# Side-chain replacements in a minibinder against a DUF2750 protein

The target is a DUF2750 domain-containing protein from Gammaproteobacteria.

Target sequence: MTYDPTFDQTRLDQLADQCLADNTGTGKVIFLSDDEDNRLELTSWRFEDEEAKARLMKSDFKLYLLELLDTLLVYRAQHKQPNASRGVVSVCKNQMTVQWVSRAEAERLRDL

Starting minibinder sequence: KSLEEQALSLIRNYRPRDEKQYRRAVRIGGLFLEEDLREQLEEEGVEEGVEEKVERREEELERRMEREYRKVMKDKKPPLKPLFEVPEQ

The predicted pose of the binder on its target:
């Protein structure tokens, strides 16, 4: 199966279209996989506005993002791409992007 | 809506059709419940019995998800929302 470099962004855009709006706010969701099975193990949510965070976490968005992140982790590991065990989703209004990061960088981001 | 009822949307909306899809939904629902429940207990100042409370709620959730899964398997309706595909191995 050939690696599709648009795999992550296409799906993030679909979720954003379904769940996000201009008033969502700005934040990051740091995620990582289990070292043993490459499946989603933990997320950490960092938002500038706690009320915006609460609205997202009380909605179906959190559930859909968790499922999506699990899919992204599996895909990246299957195609042996670098930094396949952790990343950061940046949320800004109605848009999302993902950056795959080293373990050290993920740990620094969680400490903030 | 309770955390369990929110997690049940993984079965009701995505409508898993086989054991692999079902086990995935259970894993995600459990993670959702645990993370939100731990945050809620911390905000309430609860420090004792946290692990027991989480485990009990996850067991209850899994039972409810199984019942809902049996219903979905019987009705053969398509997913209400797109299922994010797990890539083939």
């Amino acid at each position: 199966m050939t690696y599709d470099p648009t795999f992550d962004q296409t799906r993030l855009d679909q979720l954003a279209d379904q769940c996000l709006a201009d008033n969502t706010g700005t934040g990051k969701v740091i995620f990582l996989s289990d070292d043993e099975d490459n499946r989603l193990e933990l997320t950490s949510w960092r938002f500038e506005d706690e009320e915006a965070k609460a609205r997202l976490m009380k909605s179906d968005f959190k559930l859909y993002l968790l499922e999506l992140l699990d899919t992204l982790l599996v895909y990246r590991a299957q195609h042996k791409q670098p930094n396949a065990s952790r990343g950061v989703v940046s949320v800004c209004k109605n848009q999302m992007t993902v950056q795959w990061v080293s373990r050290a960088e993920a740990e620094r981001l969680r400490d903030l | 809506k309770s955390l369990e009822e929110q997690a049940l949307s993984l079965i009701r909306n995505y409508r898993p059709r086989d054991e692999k899809q079902y086990r995935r939904a259970v894993r995600i629902g459990g993670l959702f419940l645990e993370e939100d429940l731990r945050e809620q207990l911390e905000e309430e100042g609860v420090e004792e019995g946290v692990e027991e409370k989480v485990e009990r709620r996850e067991e209850e959730l899994e039972r409810r998800m199984e019942r809902e899964y049996r219903k979905v398997m019987k009705d053969k309706k398509p997913p209400l929302k797109p299922l994010f595909e797990v890539p083939e191995q």

All structures and binding outcomes described here are computed predictions, not experimental measurements.

## The loop and the helical faces

The first trial makes the replacement Lys81→Trp in the binder's C-terminal loop, and the variant underperforms the starting design in silico. Lys81 lies against target Tyr64, whereas the tryptophan variant cannot be placed on the target with confidence. A flexible lysine can drape its carbon chain over an aromatic ring, and a rigid indole may be too bulky to do the same. The starting design remains the current lead.

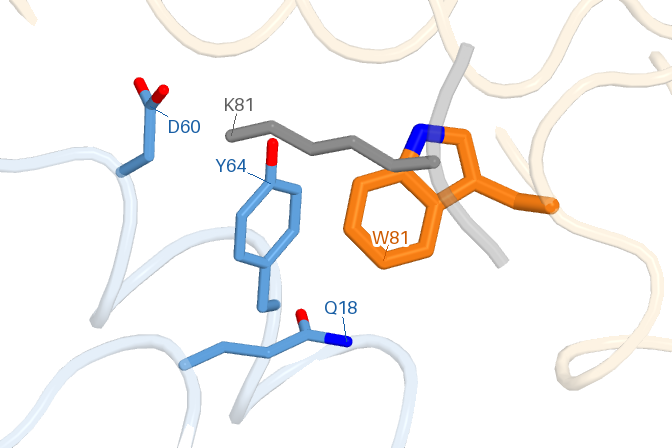
Lys81→Trp, overlaid on the earlier pose, with the old side chain in gray, the new one in orange and target Gln18, Asp60 and Tyr64 in blue. Each close-up shows one of several predicted models, with close polar atoms joined by dashes; some don't hold up in repeat predictions, and the text doesn't count them.

Leu31→Asn + Phe32→Ile, in the binder's second helix, is strongly disfavored by the calculation. In the current lead, Leu31 rests on target Leu40 and Glu41, while Phe32 covers Lys62, Leu63 and Leu66 on a target helix. With one position made polar and the other smaller, no reliable bound arrangement emerges. Lost hydrophobic burial is a likely cause, although the two effects cannot be separated.

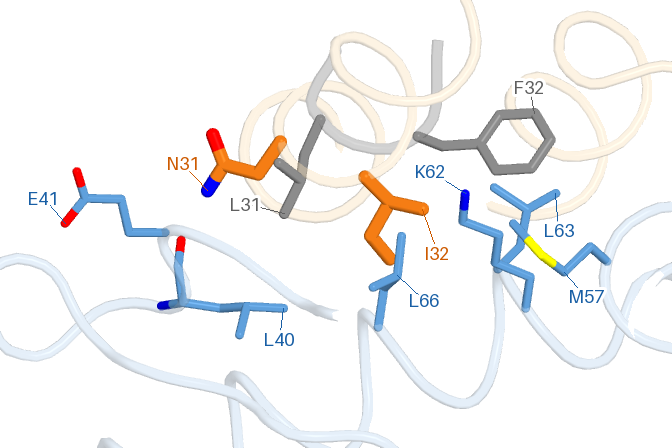
Leu31→Asn + Phe32→Ile, overlaid on the earlier pose, with target Leu40, Glu41, Lys62, Leu63 and Leu66.

Near the binder's C-terminus, Glu88→Leu leaves predicted affinity about the same. The glutamate only grazes target Gln78, and the leucine only grazes target Met1. With so little contact, neither charge nor hydrophobicity seems to matter much, and Glu88 is kept.

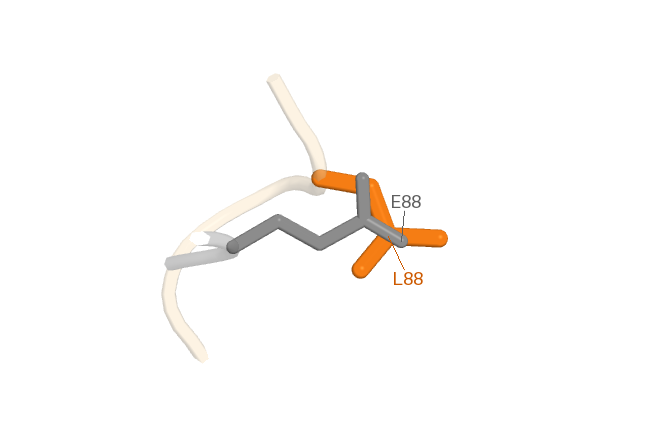
Glu88→Leu, with no target residue near enough to be drawn.

## Around target Leu63, Tyr64 and Glu67

With Tyr14→His in the binder's first helix, the modelled interface improves. Tyr14 lies against target Tyr64 and Glu67 and hydrogen-bonds to the latter. His14 keeps the hydrogen bond but gives up the packing, and binder Arg24 also stops packing against Glu67. The smaller ring may serve the carboxylate with less crowding, but the contacts alone do not explain the gain. This variant becomes the current lead.

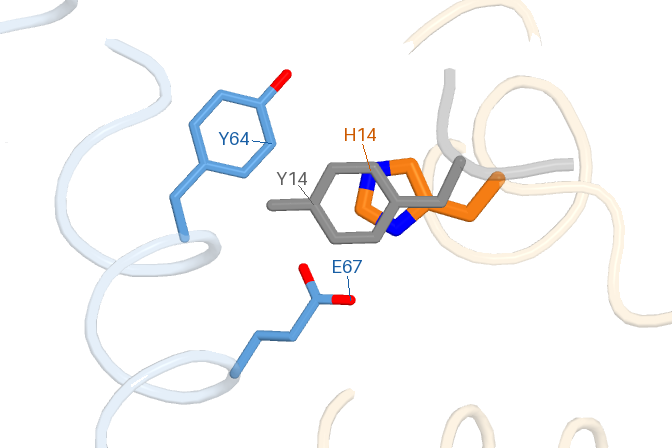
Tyr14→His beside target Tyr64 and Glu67.

Arg24→Lys, in the second helix, outperforms the current lead in silico. The arginine forms salt bridges with target Glu67 and Asp70 but sits near the positively charged target Arg39. Lysine retains the Asp70 bridge and the hydrogen bonds to target Thr71 and the Glu67 backbone, trades the Glu67 bridge for packing, and is no longer close to Arg39. Reduced repulsion plausibly contributes.

Elsewhere, binder His14 settles against target Tyr64, and binder Leu83 and the Phe84 backbone engage target Glu67, although binder Leu31 loses touch with target Leu66. Lys24 is carried forward with His14.

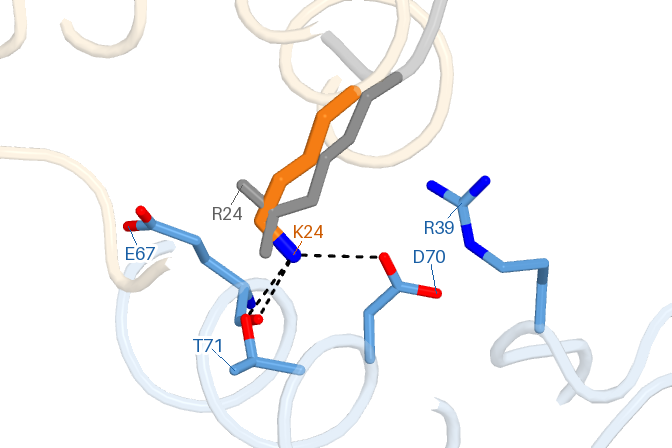
Arg24→Lys among target Arg39, Glu67, Asp70 and Thr71.

Predicted affinity is much lower after Ala7→Trp in the first helix. The alanine only brushes target Leu63, yet the tryptophan variant has no dependable binding geometry. A position with little contact need not have room to spare, and the indole probably crowds either the target or the binder's own helices. Ala7 stays.

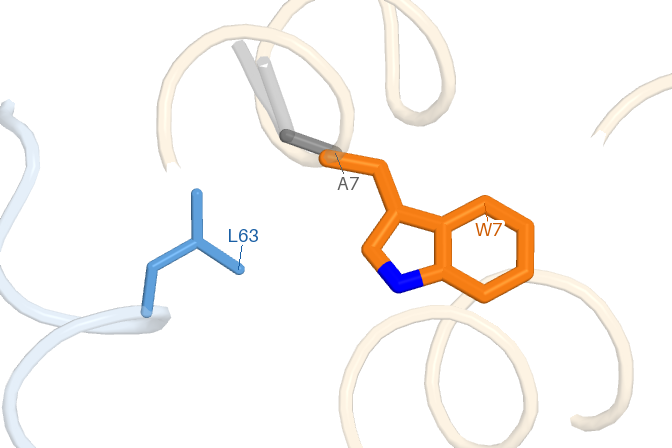
Ala7→Trp next to target Leu63.

## The second helix and the adjoining loop contacts

Ile28→Ala, in the middle of the second helix, makes the modelled interface deteriorate sharply. Ile28 fits against target Leu66, Glu67 and Asp70, and with alanine the complex is no longer predicted with confidence. A methyl group presumably cannot cover the leucine and the carbon portions of its acidic neighbors as isoleucine does. The replacement is dropped.

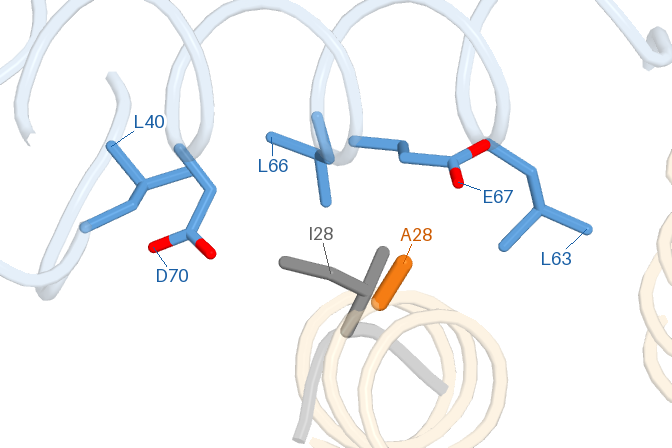
Ile28→Ala with target Leu40, Leu63, Leu66, Glu67 and Asp70.

Further along that helix, Glu35→Asp is disfavored by the calculation. Glu35 hydrogen-bonds to both the backbone and the side chain of target Thr43 and forms a salt bridge with target Lys62. Asp35 makes only marginal contact with either residue. Because aspartate has the same charge but is one methylene shorter, the result suggests that reach matters here, and glutamate is retained.

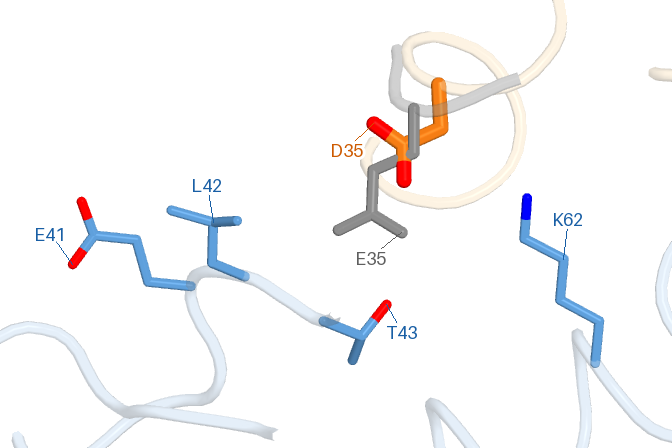
Glu35→Asp near target Glu41, Leu42, Thr43 and Lys62.

The single replacement Phe32→Met lowers predicted affinity. Methionine touches the same target residues as phenylalanine, namely Lys62, Leu63 and Leu66, so a change of partners does not account for the loss. A flat, rigid ring may fill this surface more completely than a flexible thioether chain. Phe32 remains in the current lead.

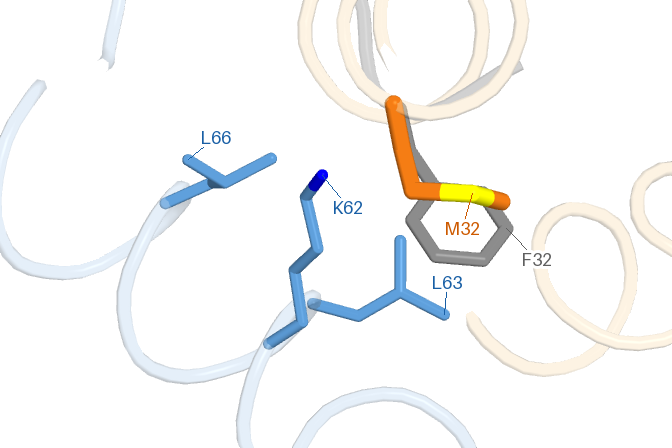
Phe32→Met against target Lys62, Leu63 and Leu66.

In the C-terminal loop, Leu83→Ile performs on a par with the current lead in silico. Leucine leans on target Glu67, while isoleucine, which branches closer to the backbone, scarcely reaches it. This contact appears to contribute little, and the replacement is not adopted.

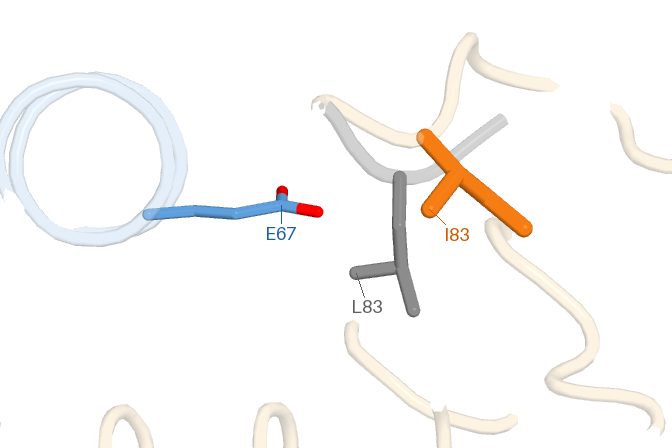
Leu83→Ile beside target Glu67.

Ile28→His + Phe32→Tyr underperforms by a wide margin in silico. The original side chains share target Leu66 and together span the target helix from Lys62 to Asp70, whereas the variant's placement is uncertain. Both replacements bring polar groups into a largely nonpolar contact, where they may shed water without finding a hydrogen-bond partner. Neither can be blamed individually, and neither is kept.

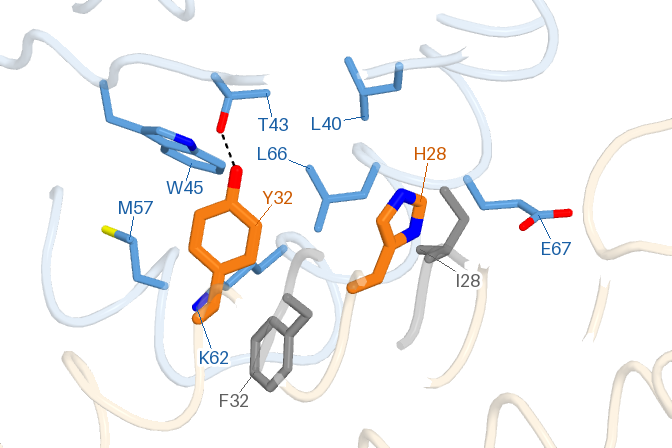
Ile28→His + Phe32→Tyr with target Leu40, Thr43, Trp45, Met57, Lys62, Leu66 and Glu67.

The calculation strongly disfavors Glu35→Tyr. Tyrosine finds new partners, hydrogen-bonding to the backbone of target Glu41 and Leu42 and resting on Leu42. However, the bonds to target Thr43 and the salt bridge to target Lys62 disappear, and binder Lys24 loses its hydrogen bond to the target Glu67 backbone. Taken with the aspartate trial, this suggests that position 35 needs both the charge and the length of glutamate, which stays.

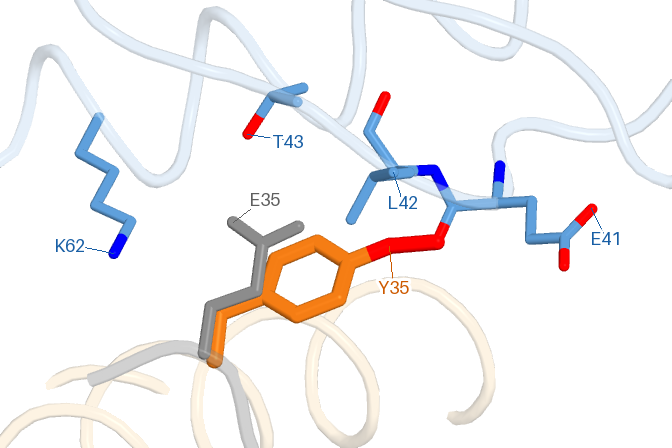
Glu35→Tyr near target Glu41, Leu42, Thr43 and Lys62.

For Ile28→Asn + Lys81→Val, which alters both helix and loop, predicted affinity is far lower. No trustworthy complex is obtained, so neither the packing of position 28 around target Leu66 nor that of position 81 on target Tyr64 can be traced. A small polar residue at 28 could be enough, given the alanine result, but valine may add a cost of its own. The current lead is unchanged.

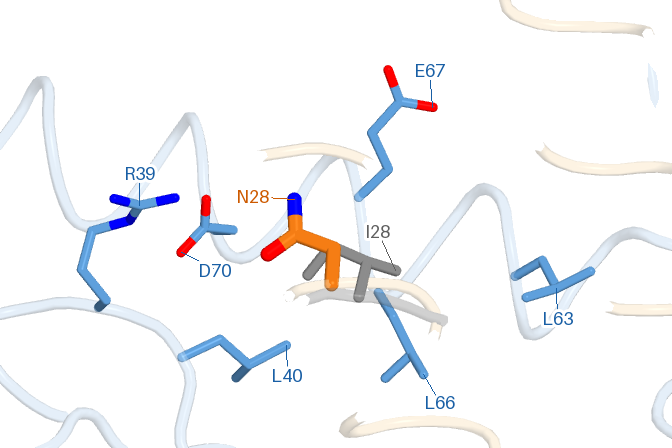
Ile28→Asn, overlaid on the earlier pose, with target Arg39, Leu40, Leu63, Leu66, Glu67 and Asp70.

With Lys24→His, the modelled interface deteriorates greatly. Histidine hydrogen-bonds to target Arg39 and Asp70 and lies against Asp70, but it lacks lysine's salt bridge and its bonds to target Thr71 and the Glu67 backbone. Binder Phe84 also loses its packing on target Arg11 and its backbone bond to Glu67. Since histidine is shorter than lysine or arginine and mostly neutral, the site seems to prefer a long, positive side chain. Lys24 is retained.

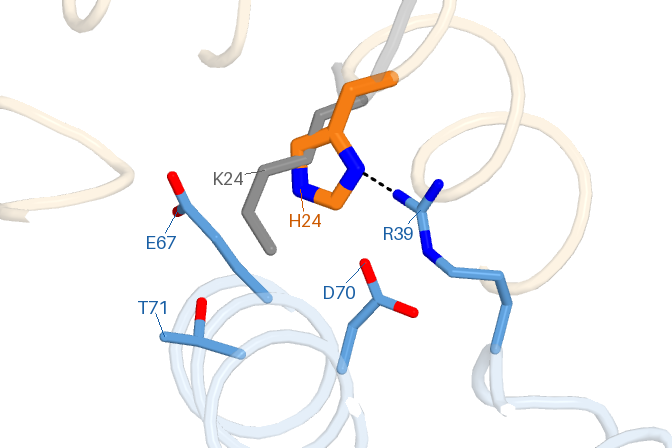
Lys24→His among target Arg39, Glu67, Asp70 and Thr71.

## The surface by target Leu40 and the binder's periphery

Leu31→Ile + Asp36→Thr, both in the second helix, is favored by the calculation. Ile31 keeps leucine's contacts with target Leu40 and Glu41 and also reaches target Leu66. Thr36 gives up aspartate's salt bridge to target Lys62 and hardly meets that residue. Meanwhile, binder Lys24 gains packing on target Asp70, binder Glu35 gains packing on target Thr43, and binder Glu39 forms a salt bridge with target Lys53.

The helix may therefore sit more snugly along its length, although the gain cannot be assigned to either replacement alone. Both enter the current lead.

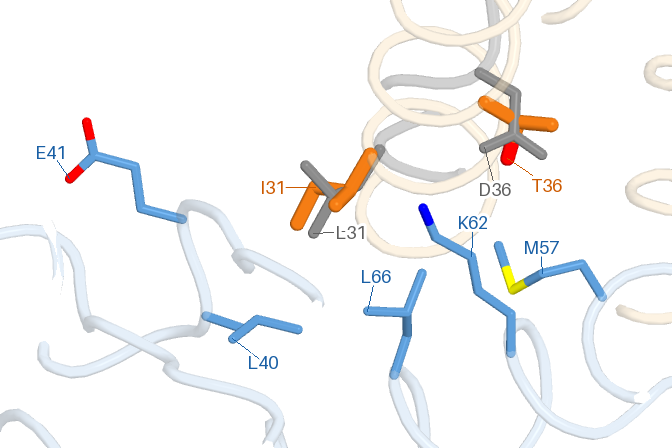
Leu31→Ile + Asp36→Thr with target Leu40, Glu41, Met57, Lys62 and Leu66.

Predicted affinity is essentially unchanged by Phe84→Tyr + Gln89→Tyr in the C-terminal loop. Phe84 lies against target Arg11, Glu67, Leu68 and Thr71, with its backbone bonded to Glu67 and Thr71. Tyr84 instead contacts target Arg11, Gln14 and Leu68 and hydrogen-bonds to Glu67, while position 89 moves from target Gln78 to Tyr75.

Around them, binder Leu83 gains target Leu15 and Gln18, and the binder Glu85 backbone bonds to target Arg11. Conversely, binder Val86 leaves target Val74 and Tyr75, and binder Lys24 loses its bond to the Glu67 backbone. Gains and losses apparently cancel, and the pair is not carried forward.

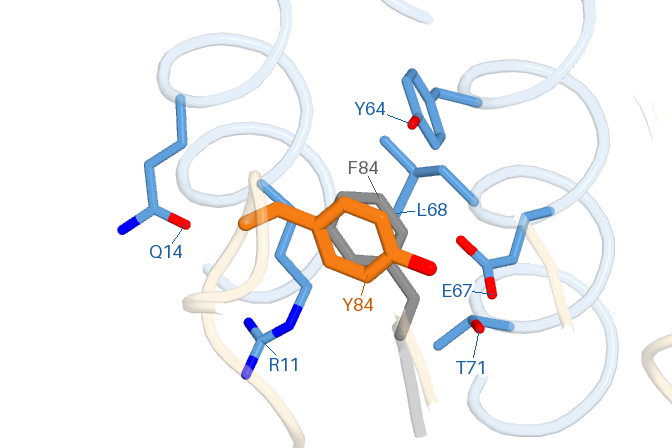
Phe84→Tyr, with the old binder overlaid on the new pose, among target Arg11, Gln14, Tyr64, Glu67, Leu68 and Thr71.

Ile31→Phe severely underperforms the current lead in silico. The ring keeps isoleucine's partners and adds target Leu42 and Thr43, and binder Thr36 gains a hydrogen bond to target Lys62. However, binder Lys24 loses its salt bridge to target Asp70 and its bond to the Glu67 backbone, while binder Arg27 switches from target Asp37 to Asp70. The larger residue may shift the helix, adding local packing at the expense of the polar network. Ile31 stays.

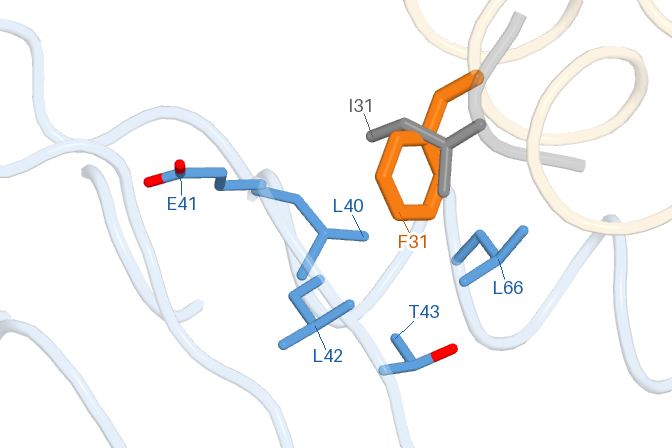
Ile31→Phe against target Leu40, Glu41, Leu42, Thr43 and Leu66.

The calculation is indifferent to Asp18→Ser, in the loop between the binder's first two helices. Neither side chain has a persistent contact with the target. Packing of binder Lys24 on target Asp70 and of binder Pro87 on target Tyr75 is lost, evidently at little cost. Asp18 is kept.

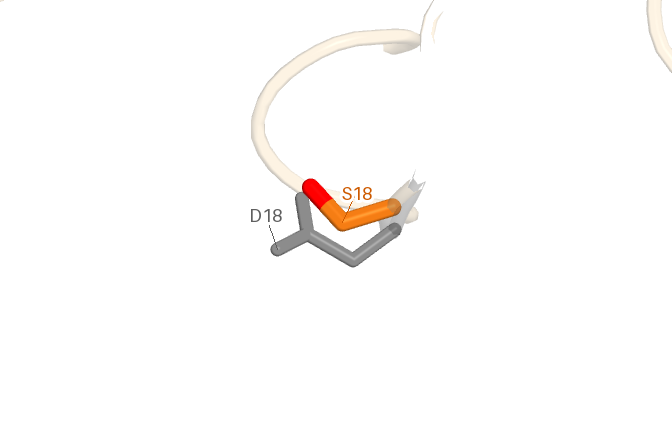
Asp18→Ser, with no target residue within drawing distance.

Ile31→Val + Gln89→Ile gives lower predicted affinity. Val31 still meets target Leu66 but no longer reaches target Leu40 or Glu41, whereas Ile89 rests on target Gln78 as glutamine does. Binder Lys24 loses its packing on target Asp70 and takes the place of binder Arg27 as the positive charge near target Arg39. The shorter side chain at 31 is the likelier cause, but the trial does not isolate it. Neither replacement is kept.

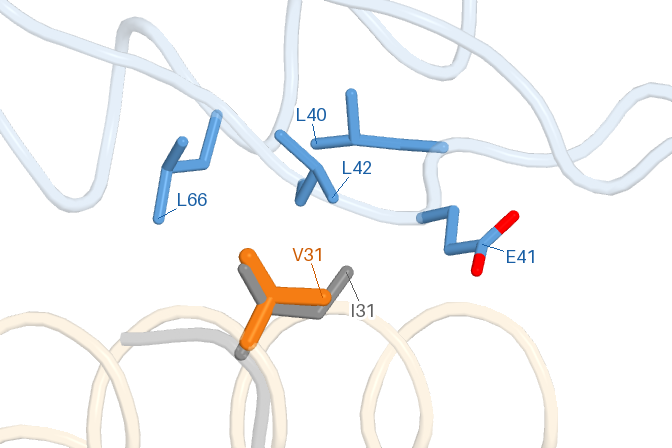
Ile31→Val with target Leu40, Glu41, Leu42 and Leu66.

## The interface as a whole

The best design overall carries Tyr14→His + Arg24→Lys + Leu31→Ile + Asp36→Thr. It far outperforms the starting design in silico, and its interface is predicted with confidence.

Its sequence is: KSLEEQALSLIRNHRPRDEKQYRKAVRIGGIFLEETLREQLEEEGVEEGVEEKVERREEELERRMEREYRKVMKDKKPPLKPLFEVPEQ

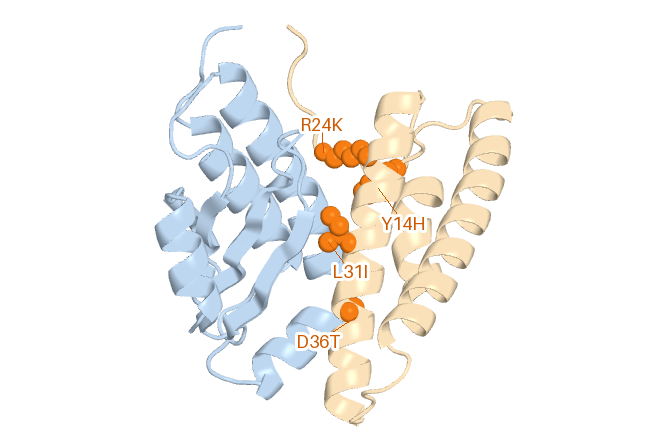
The complete final complex, with the target in pale blue, the binder in pale orange and the side chains that differ from the start as orange spheres.

Against this target, the predictions favor a closely fitted hydrophobic patch on the binder's second helix, centered on target Leu66. It is best served by isoleucine at 28, phenylalanine at 32 and a medium-sized aliphatic residue at 31, where isoleucine is favored in combination with Thr36. Long charged side chains flank the patch: lysine at 24 for target Glu67, Asp70 and Thr71, and glutamate at 35 for target Thr43 and Lys62.

Beyond that helix, the calculations prefer histidine to tyrosine at 14, facing target Glu67, and support keeping Ala7 and Lys81. The replacements tried at binder positions 18, 83 and 88, and the paired tyrosines at 84 and 89, make little difference. The predictions argue against shrinking the hydrophobic patch or making it polar, shortening or neutralizing its flanking charges, and placing bulky aromatic rings at 7, 31 or 81.